# Designing a nanobody against TATA-box binding protein

The target is TATA-box binding protein (TBP) from Candidatus Micrarchaeota, possibly a single domain of it: MVKAKNPKKVSKSKPVAKESVKERGNSSLDNPKINIQNIVVSADLHATIDLYSLSKDVKAVDYEPEQFPGAIFRVPESKAIILFKNGKMICTGSKTEKEVKEVLDYVSKVVSKFVVSLN

The starting binder is a nanobody of 122 residues: QVQLQESGGGLVQAGGSLRLSCAASGNISNLIIYGWYRQAPGKERELVAGINIGGRAFYADSVKGRFTISRDNAKNTVYLQMNSLKPEDTAVYYCAVRALIRGPGGEVYDYWGQGTQVTVSS

Computed backbone of the complex, before any changes:
């Protein structure tokens, strides 16, 4: 049997950032001011999540599967995460990359306690 | 960087037991899930059992009631107790751990052990 050691340096859960901001040109007179108002990020935990238990144990989470198949994770400062049973999630309302990282780190740690399978 | 050291595999008769161990070392502060996978010849690697840092365990249906995953937080070691072993449990067993690695979108990254052979004879 050939030894299969596969230290994956690349995550099976690769968040996909979606950003609409264009790079500014090199002339200040020709460059419009750009303010990022909302960053939408798609991320994937590559895990199956017990959304029912999550919503019962975490007060900030709403889950009504008859209305919408995802759980809605309310986060302060007008941020929200939509989380699906298959571990896919959408993070909205962040204005900086740092905020995106912080929100996803927090939510991923909370959600990891409700993982019931790894995909 | 995380390193995993697996042990406890071997040859055992059907109905017997084995206990696998996996010790994690290195930068372990961001580990969020420990798991055991297995791969039999000609088959895809499959999850056997996992346990999160809160202690909640989960299992593949094929091993429920026979296998138990547990973790010793002080030693950063996860165990898989395998009882009532069957020939179809024969596989290379891999320890894997999931770390939360910070990136633009809060990336997760899996580290894998080298694998340990478990052979169950009829």
């Amino acid at each position: 049997m050939v030894k299969a050691k596969n230290p994956k340096k690349v995550s099976k859960s690769k968040p996909v950032a979606k950003e609409s901001v264009k790079e500014r040109g090199n002339s200040s007179l020709d460059n419009p001011k750009i303010n990022i108002q909302n960053i939408v990020v798609s991320a994937d935990l590559h895990a199956t999540i017990d959304l029912y238990s999550l919503s019962k144990d975490v007060k900030a989470v709403d889950y009504e599967p008859e209305q919408f198949p995802g759980a809605i994770f309310r986060v302060p400062e007008s941020k929200a995460i939509i989380l699906f049973k298959n571990g896919k999630m959408i993070c909205t309302g962040s204005k900086t990359e740092k905020e995106v990282k912080e929100v996803l780190d927090y939510v991923s740690k909370v959600v990891s306690k409700f993982v019931v399978s790894l995909n | 960087q995380v390193q995993l050291q697996e042990s406890g595999g071997g040859l055992v008769q059907a109905g017997g037991s084995l206990r696998l161990s996996c010790a994690a070392s290195g930068n372990i502060s961001n580990l969020i899930i420990y798991g055991w996978y297995r791969q039999a010849p000609g088959k895809e690697r499959e999850l056997v059992a996992g346990i999160n840092i809160g202690g909640r365990a989960f299992y593949a249906d094929s091993v429920k009631g026979r296998f138990t995953i547990s973790r010793d937080n002080a030693k950063n070691t996860v165990y898989l107790q395998m009882n009532s072993l069957k020939p179809e449990d024969t596989a290379v067993y891999y320890c894997a751990v999931r770390a939360l690695i910070r990136g633009p979108g809060g990336e997760v990254y899996d580290y894998w052990g080298q694998g340990t052979q478990v052979t169950v004879s009829s």

The site on TBP includes a helical stretch from Glu97 to Phe114, a strand from Val116 to Leu118, the segment from Ile39 to His46 and part of the N-terminal region. Numbering is sequential along each chain, with no antibody scheme. All structures and binding outcomes here are computed from modelled interfaces, not measured.

## 1. G105R + V108I

Does G105R + V108I compromise recognition of the target? Yes, predicted recognition is compromised.

These CDR3 replacements exchange a flexible glycine for a long, positive side chain and enlarge a valine. Neither this design nor the start docks reliably, so contacts cannot explain the loss. The start remains the current lead.

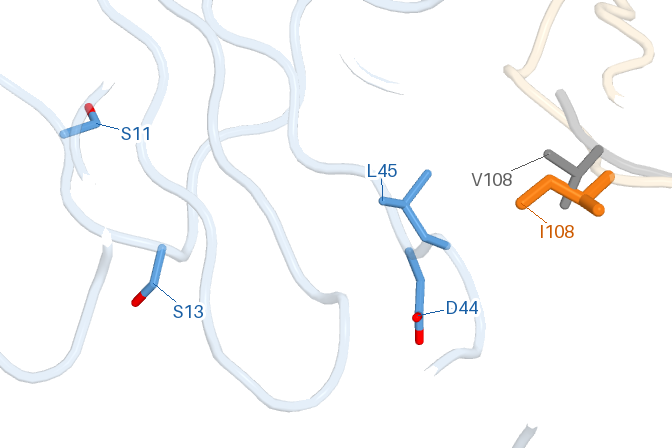
V108I, with the old side chain gray, the new one orange and target Ser11, Ser13, Asp44 and Leu45 blue. In every panel, a dashed line is a polar contact in that particular model; only those that persist from model to model count as bonds in the text.

## 2. I33D + L100Y

What consequence does I33D + L100Y have for binding to TBP? Binding is predicted to become weaker.

CDR1 trades a hydrophobic side chain for a charge, and CDR3 gains an aromatic ring. The binder's placement stays uncertain, and either replacement could be responsible. Both are dropped.

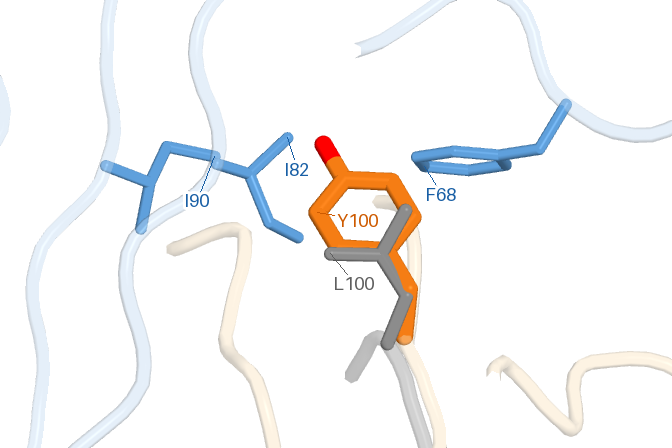
L100Y near target Phe68, Ile82 and Ile90, with the old binder laid onto the new pose.

## 3. F58L

Suppose someone swaps in F58L. Is that an upgrade for binding? No, it is a predicted downgrade.

Leucine keeps this CDR2 position hydrophobic but lacks the broad, flat ring. That shape may matter, although there is no dependable complex to show why. The binder keeps Phe58.

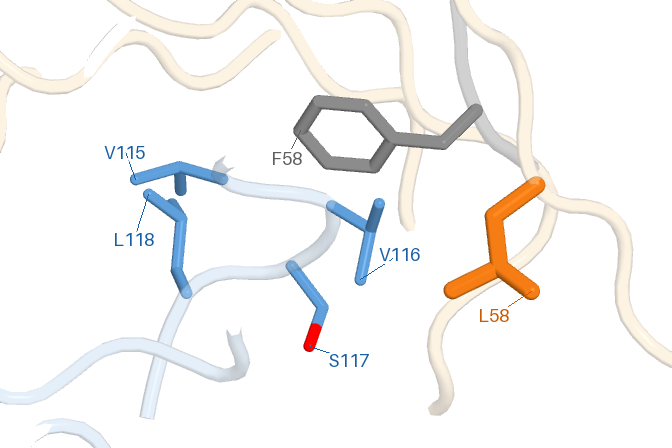
F58L beside target Val115, Val116, Ser117 and Leu118.

## 4. Y109W

Does Y109W improve complementarity at the interface? No, modelled binding is about the same.

One CDR3 aromatic gives way to a larger one, and the binder still finds no convincing position on TBP. The start remains the current lead.

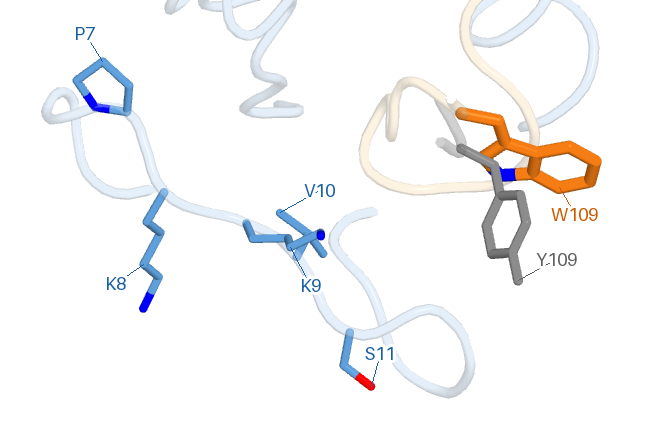
Y109W with target residues Pro7 through Ser11.

## 5. P104Y + G106P

With P104Y + G106P, is binding tightened or loosened? Tightened, by the look of the prediction.

A credible pose now emerges. In CDR3, the binder's Tyr104 lies against target Lys14, Pro15 and Glu97, while its Pro106 meets target Ala43 and Leu104. Tyrosine offers a wide packing surface, and proline in place of glycine may stiffen the loop while covering a nonpolar patch. Their shares cannot be separated, and both enter the current lead.

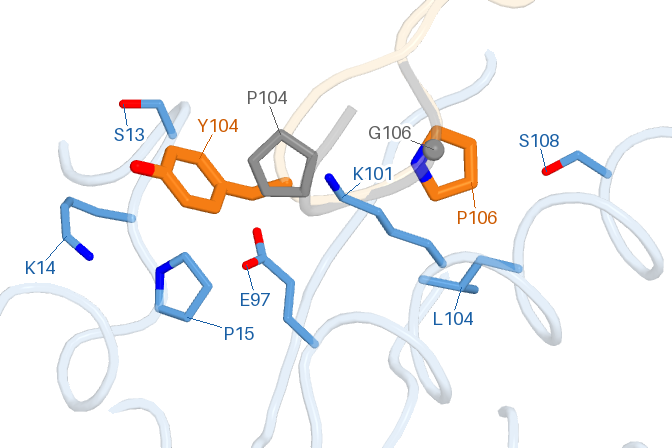
P104Y + G106P among target residues including Lys14, Pro15, Glu97 and Leu104.

## 6. F58P

Does the F58P design represent an improvement in binding? No, it is a large predicted regression.

In the current lead, Phe58 lies along target Val115, Val116, Ser117 and Leu118. With proline there, the binder no longer docks reliably. Proline removes the aromatic ring and a backbone NH, so it probably costs both packing and local backbone shape. Phe58 stays.

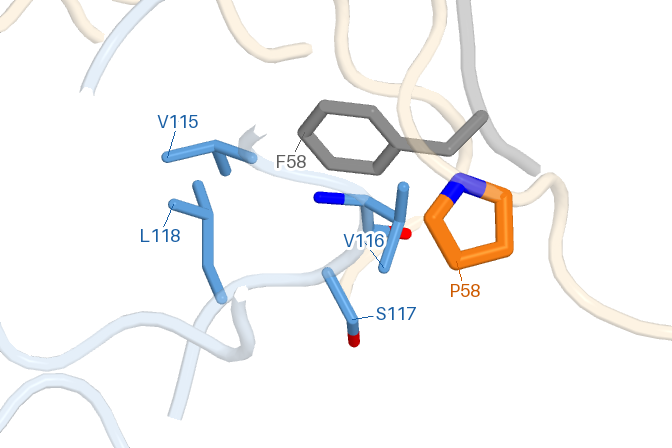
F58P laid onto the earlier design's pose, beside target Val115 through Leu118.

## 7. L31V + I53T

Does L31V + I53T compromise recognition of TBP? No, predicted recognition improves greatly.

In CDR2, Ile53 only rests against target Ser112 and Lys113. Threonine keeps the packing on Ser112 and adds hydrogen bonds to that serine and to the Lys113 backbone, so a small polar side chain seems to suit this helix end. CDR1 position 31 makes no lasting contact as either leucine or valine.

The pose also shifts. Binder Ile32 and Leu100 reach target Leu45, and binder Asn52 reaches target Val115. Meanwhile, binder Asn30 loses its hydrogen bond to target Lys109, and Leu100 leaves target Ser108 and Lys109. The contacts point toward Thr53, but neither replacement is tested alone. Both are carried forward.

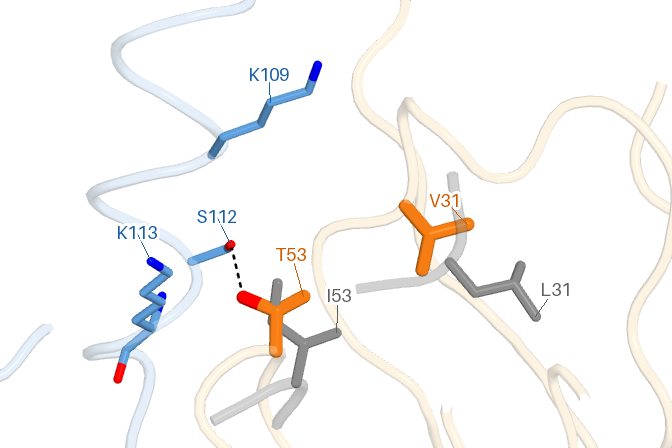
L31V + I53T with target Lys109, Ser112 and Lys113.

## 8. F58W

What consequence does F58W have for binding? Computed binding becomes much weaker.

Tryptophan covers the same target stretch as phenylalanine, Val115 to Leu118, but the binder moves. Its Ile32, Leu47 and Asn52 lose their packing on target Leu45, Leu118 and Val115, respectively, while its Leu100 gains target Ser108. The larger ring seems to fit only at the expense of other contacts. The current lead keeps Phe58.

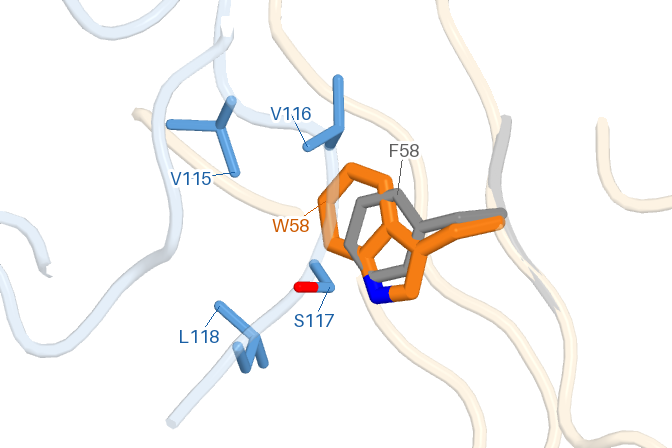
F58W beside target Val115 through Leu118, with the old binder laid onto the new pose.

## 9. I33A

Suppose someone swaps in I33A. Is that an upgrade for binding? Yes, it is a predicted upgrade.

In CDR1, Ile33 touches target Val115 and Leu118, whereas alanine reaches only Leu118. Elsewhere, binder Asn30 gains a hydrogen bond to target Asp105, binder Thr53 bonds backbone to backbone with target Ser112, and binder Arg98 settles against Leu118. In exchange, binder Ile32 and Arg102 leave target Ser112 and Leu104, and Arg98 loses its bond to the target's Leu45 backbone.

A smaller side chain may let the surrounding loops seat better, even though it touches less itself. Ala33 joins the current lead.

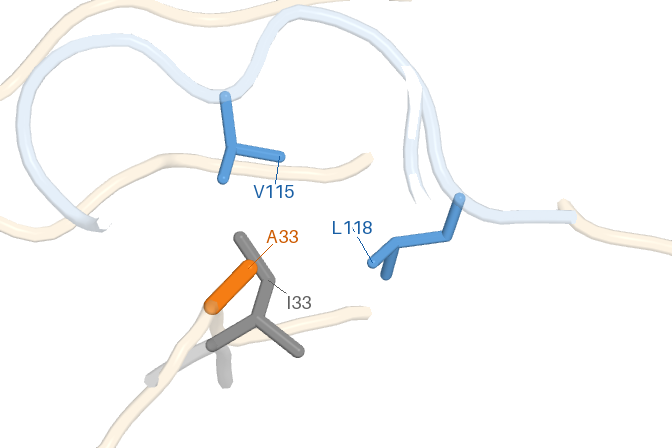
I33A beside target Val115 and Leu118.

## 10. N30S

Does N30S improve complementarity with TBP? No, predicted binding is essentially unchanged.

At this CDR1 position, serine forms a hydrogen bond to target Asp105 just as asparagine does, which may explain the tie. Binder Leu100 loses touch with target Ser108 at no evident cost. Asn30 is retained.

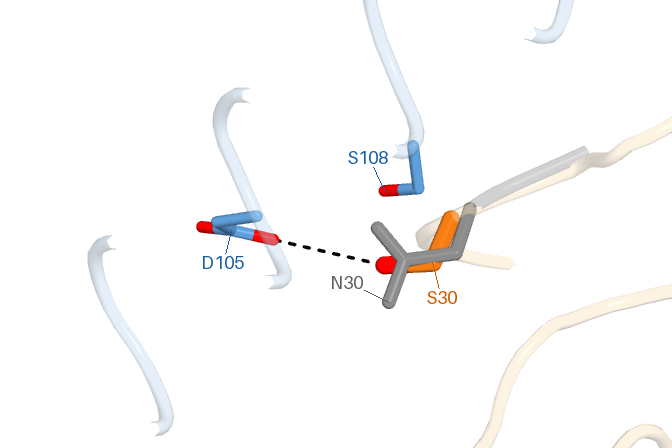
N30S with target Asp105 and Ser108.

## 11. F58P

With F58P, now made in the current lead, is binding tightened or loosened? Greatly loosened, according to the prediction.

As in design 6, removing the ring that spans target Val115 to Leu118 leaves no trustworthy pose. The intervening gains apparently cannot compensate, and the binder keeps Phe58.

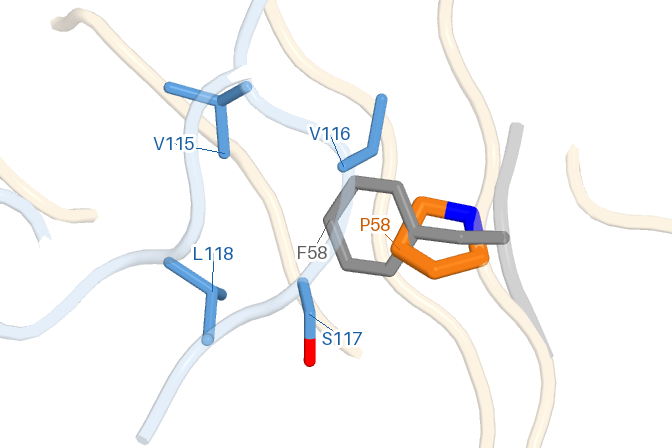
F58P placed on the earlier design's pose, with target Val115 through Leu118.

## 12. V31T

Does the V31T design represent an improvement? No, expected binding is neither better nor worse.

Valine and threonine are similar in shape, and at this CDR1 position each only grazes target Ser112. Binder Arg98 regains its bond to the target's Leu45 backbone, and binder Arg102 meets target Leu104. Binder Asn30 and Leu100, however, lose target Asp105 and Ser108. These changes may cancel out, and Val31 stays.

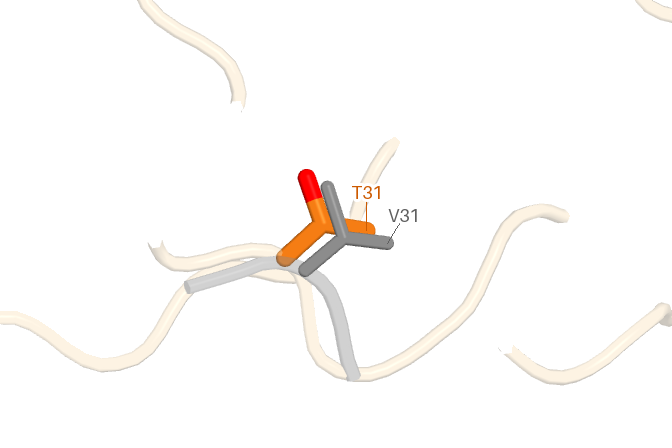
V31T, with no target residue close enough to be drawn.

## 13. R102V

Does R102V compromise recognition of the target? No, modelled recognition improves.

In CDR3, Arg102 leans on target Lys101, whereas valine contacts both Lys101 and Leu104 on that helix. A compact hydrophobic side chain plausibly suits the leucine and the lysine's hydrocarbon stem, and it avoids placing two positive charges together.

Hydrogen bonds also form from the binder's Val31 backbone to target Ser112, and from its Arg98 to the target's Leu45 backbone. Binder Leu100 moves from target Ser108 to Leu104, and binder Val108 loses target His46. Val102 enters the current lead.

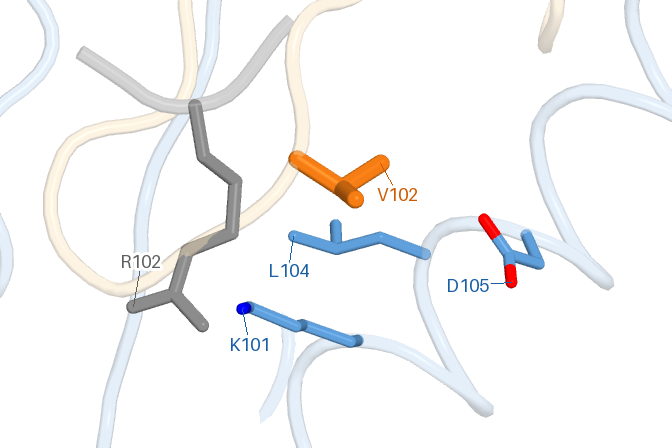
R102V near target Lys101, Leu104 and Asp105, with the old binder laid onto the new pose.

## 14. P106L

What consequence does P106L have for binding to TBP? Binding is expected to weaken.

Pro106 in CDR3 nestles against target Val41, Ala43 and Leu104. Leucine misses Ala43, and the pose shifts. Hydrogen bonds from the binder's Val31 backbone to target Ser112, and from its Thr53 to the Ser112 backbone, disappear, and binder Tyr104 leaves target Ile39. Hydrophobicity alone seems insufficient here, with proline's compact, rigid ring probably contributing. Pro106 stays.

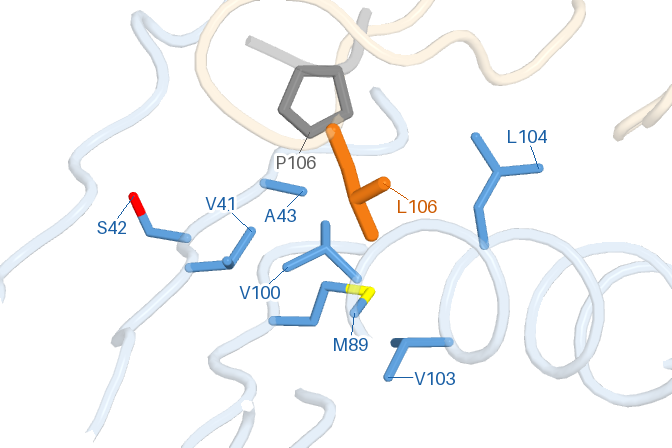
P106L among target residues including Val41, Ala43, Met89 and Leu104.

## 15. N52D + E107D

Suppose someone swaps in N52D + E107D. Is that an upgrade? No, it is a steep downgrade in predicted binding.

Asn52 in CDR2 lies against target Lys113 and Val115 and forms hydrogen bonds to their backbone, while Glu107 in CDR3 makes a salt bridge with target Lys9. The new design has no reliable pose. Aspartate lacks asparagine's side-chain hydrogen bond donor and has less reach than glutamate, so either replacement could do harm. Neither is kept.

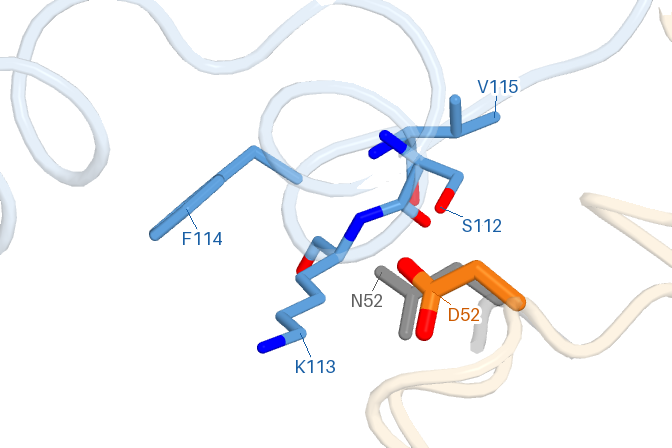
N52D laid onto the earlier design's pose, beside target Ser112 through Val115.

## 16. N52F

Does N52F improve complementarity at the interface? No, computed binding worsens sharply.

Phenylalanine's ring cannot reproduce the hydrogen bonds to the backbone of target Lys113 and Val115, and its bulk may crowd that spot. Docking again becomes uncertain. This single replacement supports the inference that binder position 52 needs a small polar group, and Asn52 stays.

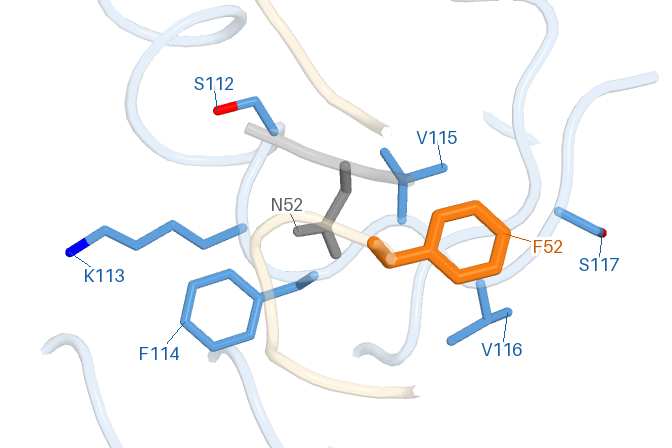
N52F with target residues Ser112 through Ser117.

## What the predictions favor

The best design overall is design 13, which carries L31V + I33A + I53T + R102V + P104Y + G106P and is predicted to bind far better than the start, with a confidently modelled interface: QVQLQESGGGLVQAGGSLRLSCAASGNISNVIAYGWYRQAPGKERELVAGINTGGRAFYADSVKGRFTISRDNAKNTVYLQMNSLKPEDTAVYYCAVRALIVGYGPEVYDYWGQGTQVTVSS

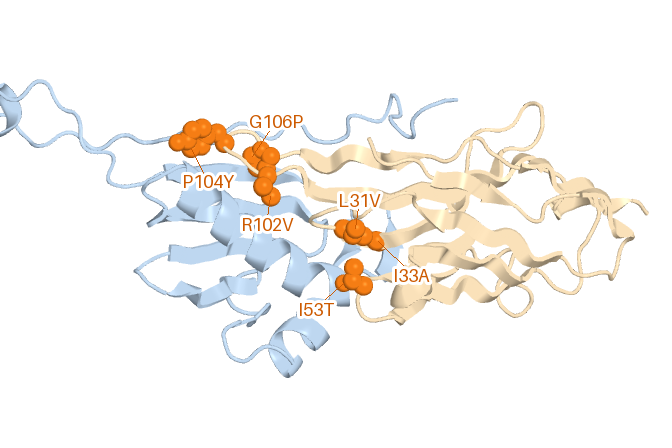
The final complex, with the target pale blue, the binder pale orange and the side chains that differ from the start as orange spheres.

In CDR2, the predictions favor small hydrogen-bonding side chains, Asn52 and Thr53, where the target's helix ends around Ser112 to Val115. They also favor Phe58 lying along target Val115 to Leu118. In CDR1, alanine does better than isoleucine at position 33, while positions 30 and 31 tolerate the conservative replacements tried.

In CDR3, they favor nonpolar packing by binder Leu100, Val102 and Pro106 around target Leu104. The binder's aromatic Tyr104 reaches target Pro15, Ile39, Glu97 and Val100, and its Glu107 pairs with target Lys9, though neither is tested alone.

The predictions argue against leucine, tryptophan or proline at binder position 58, a bulky ring at 52 and leucine at 106. Aspartate at 33, 52 or 107 is suspect, but appears only in paired replacements. Overall, they favor side chains that fit their own patch without pulling the neighboring loops off the target.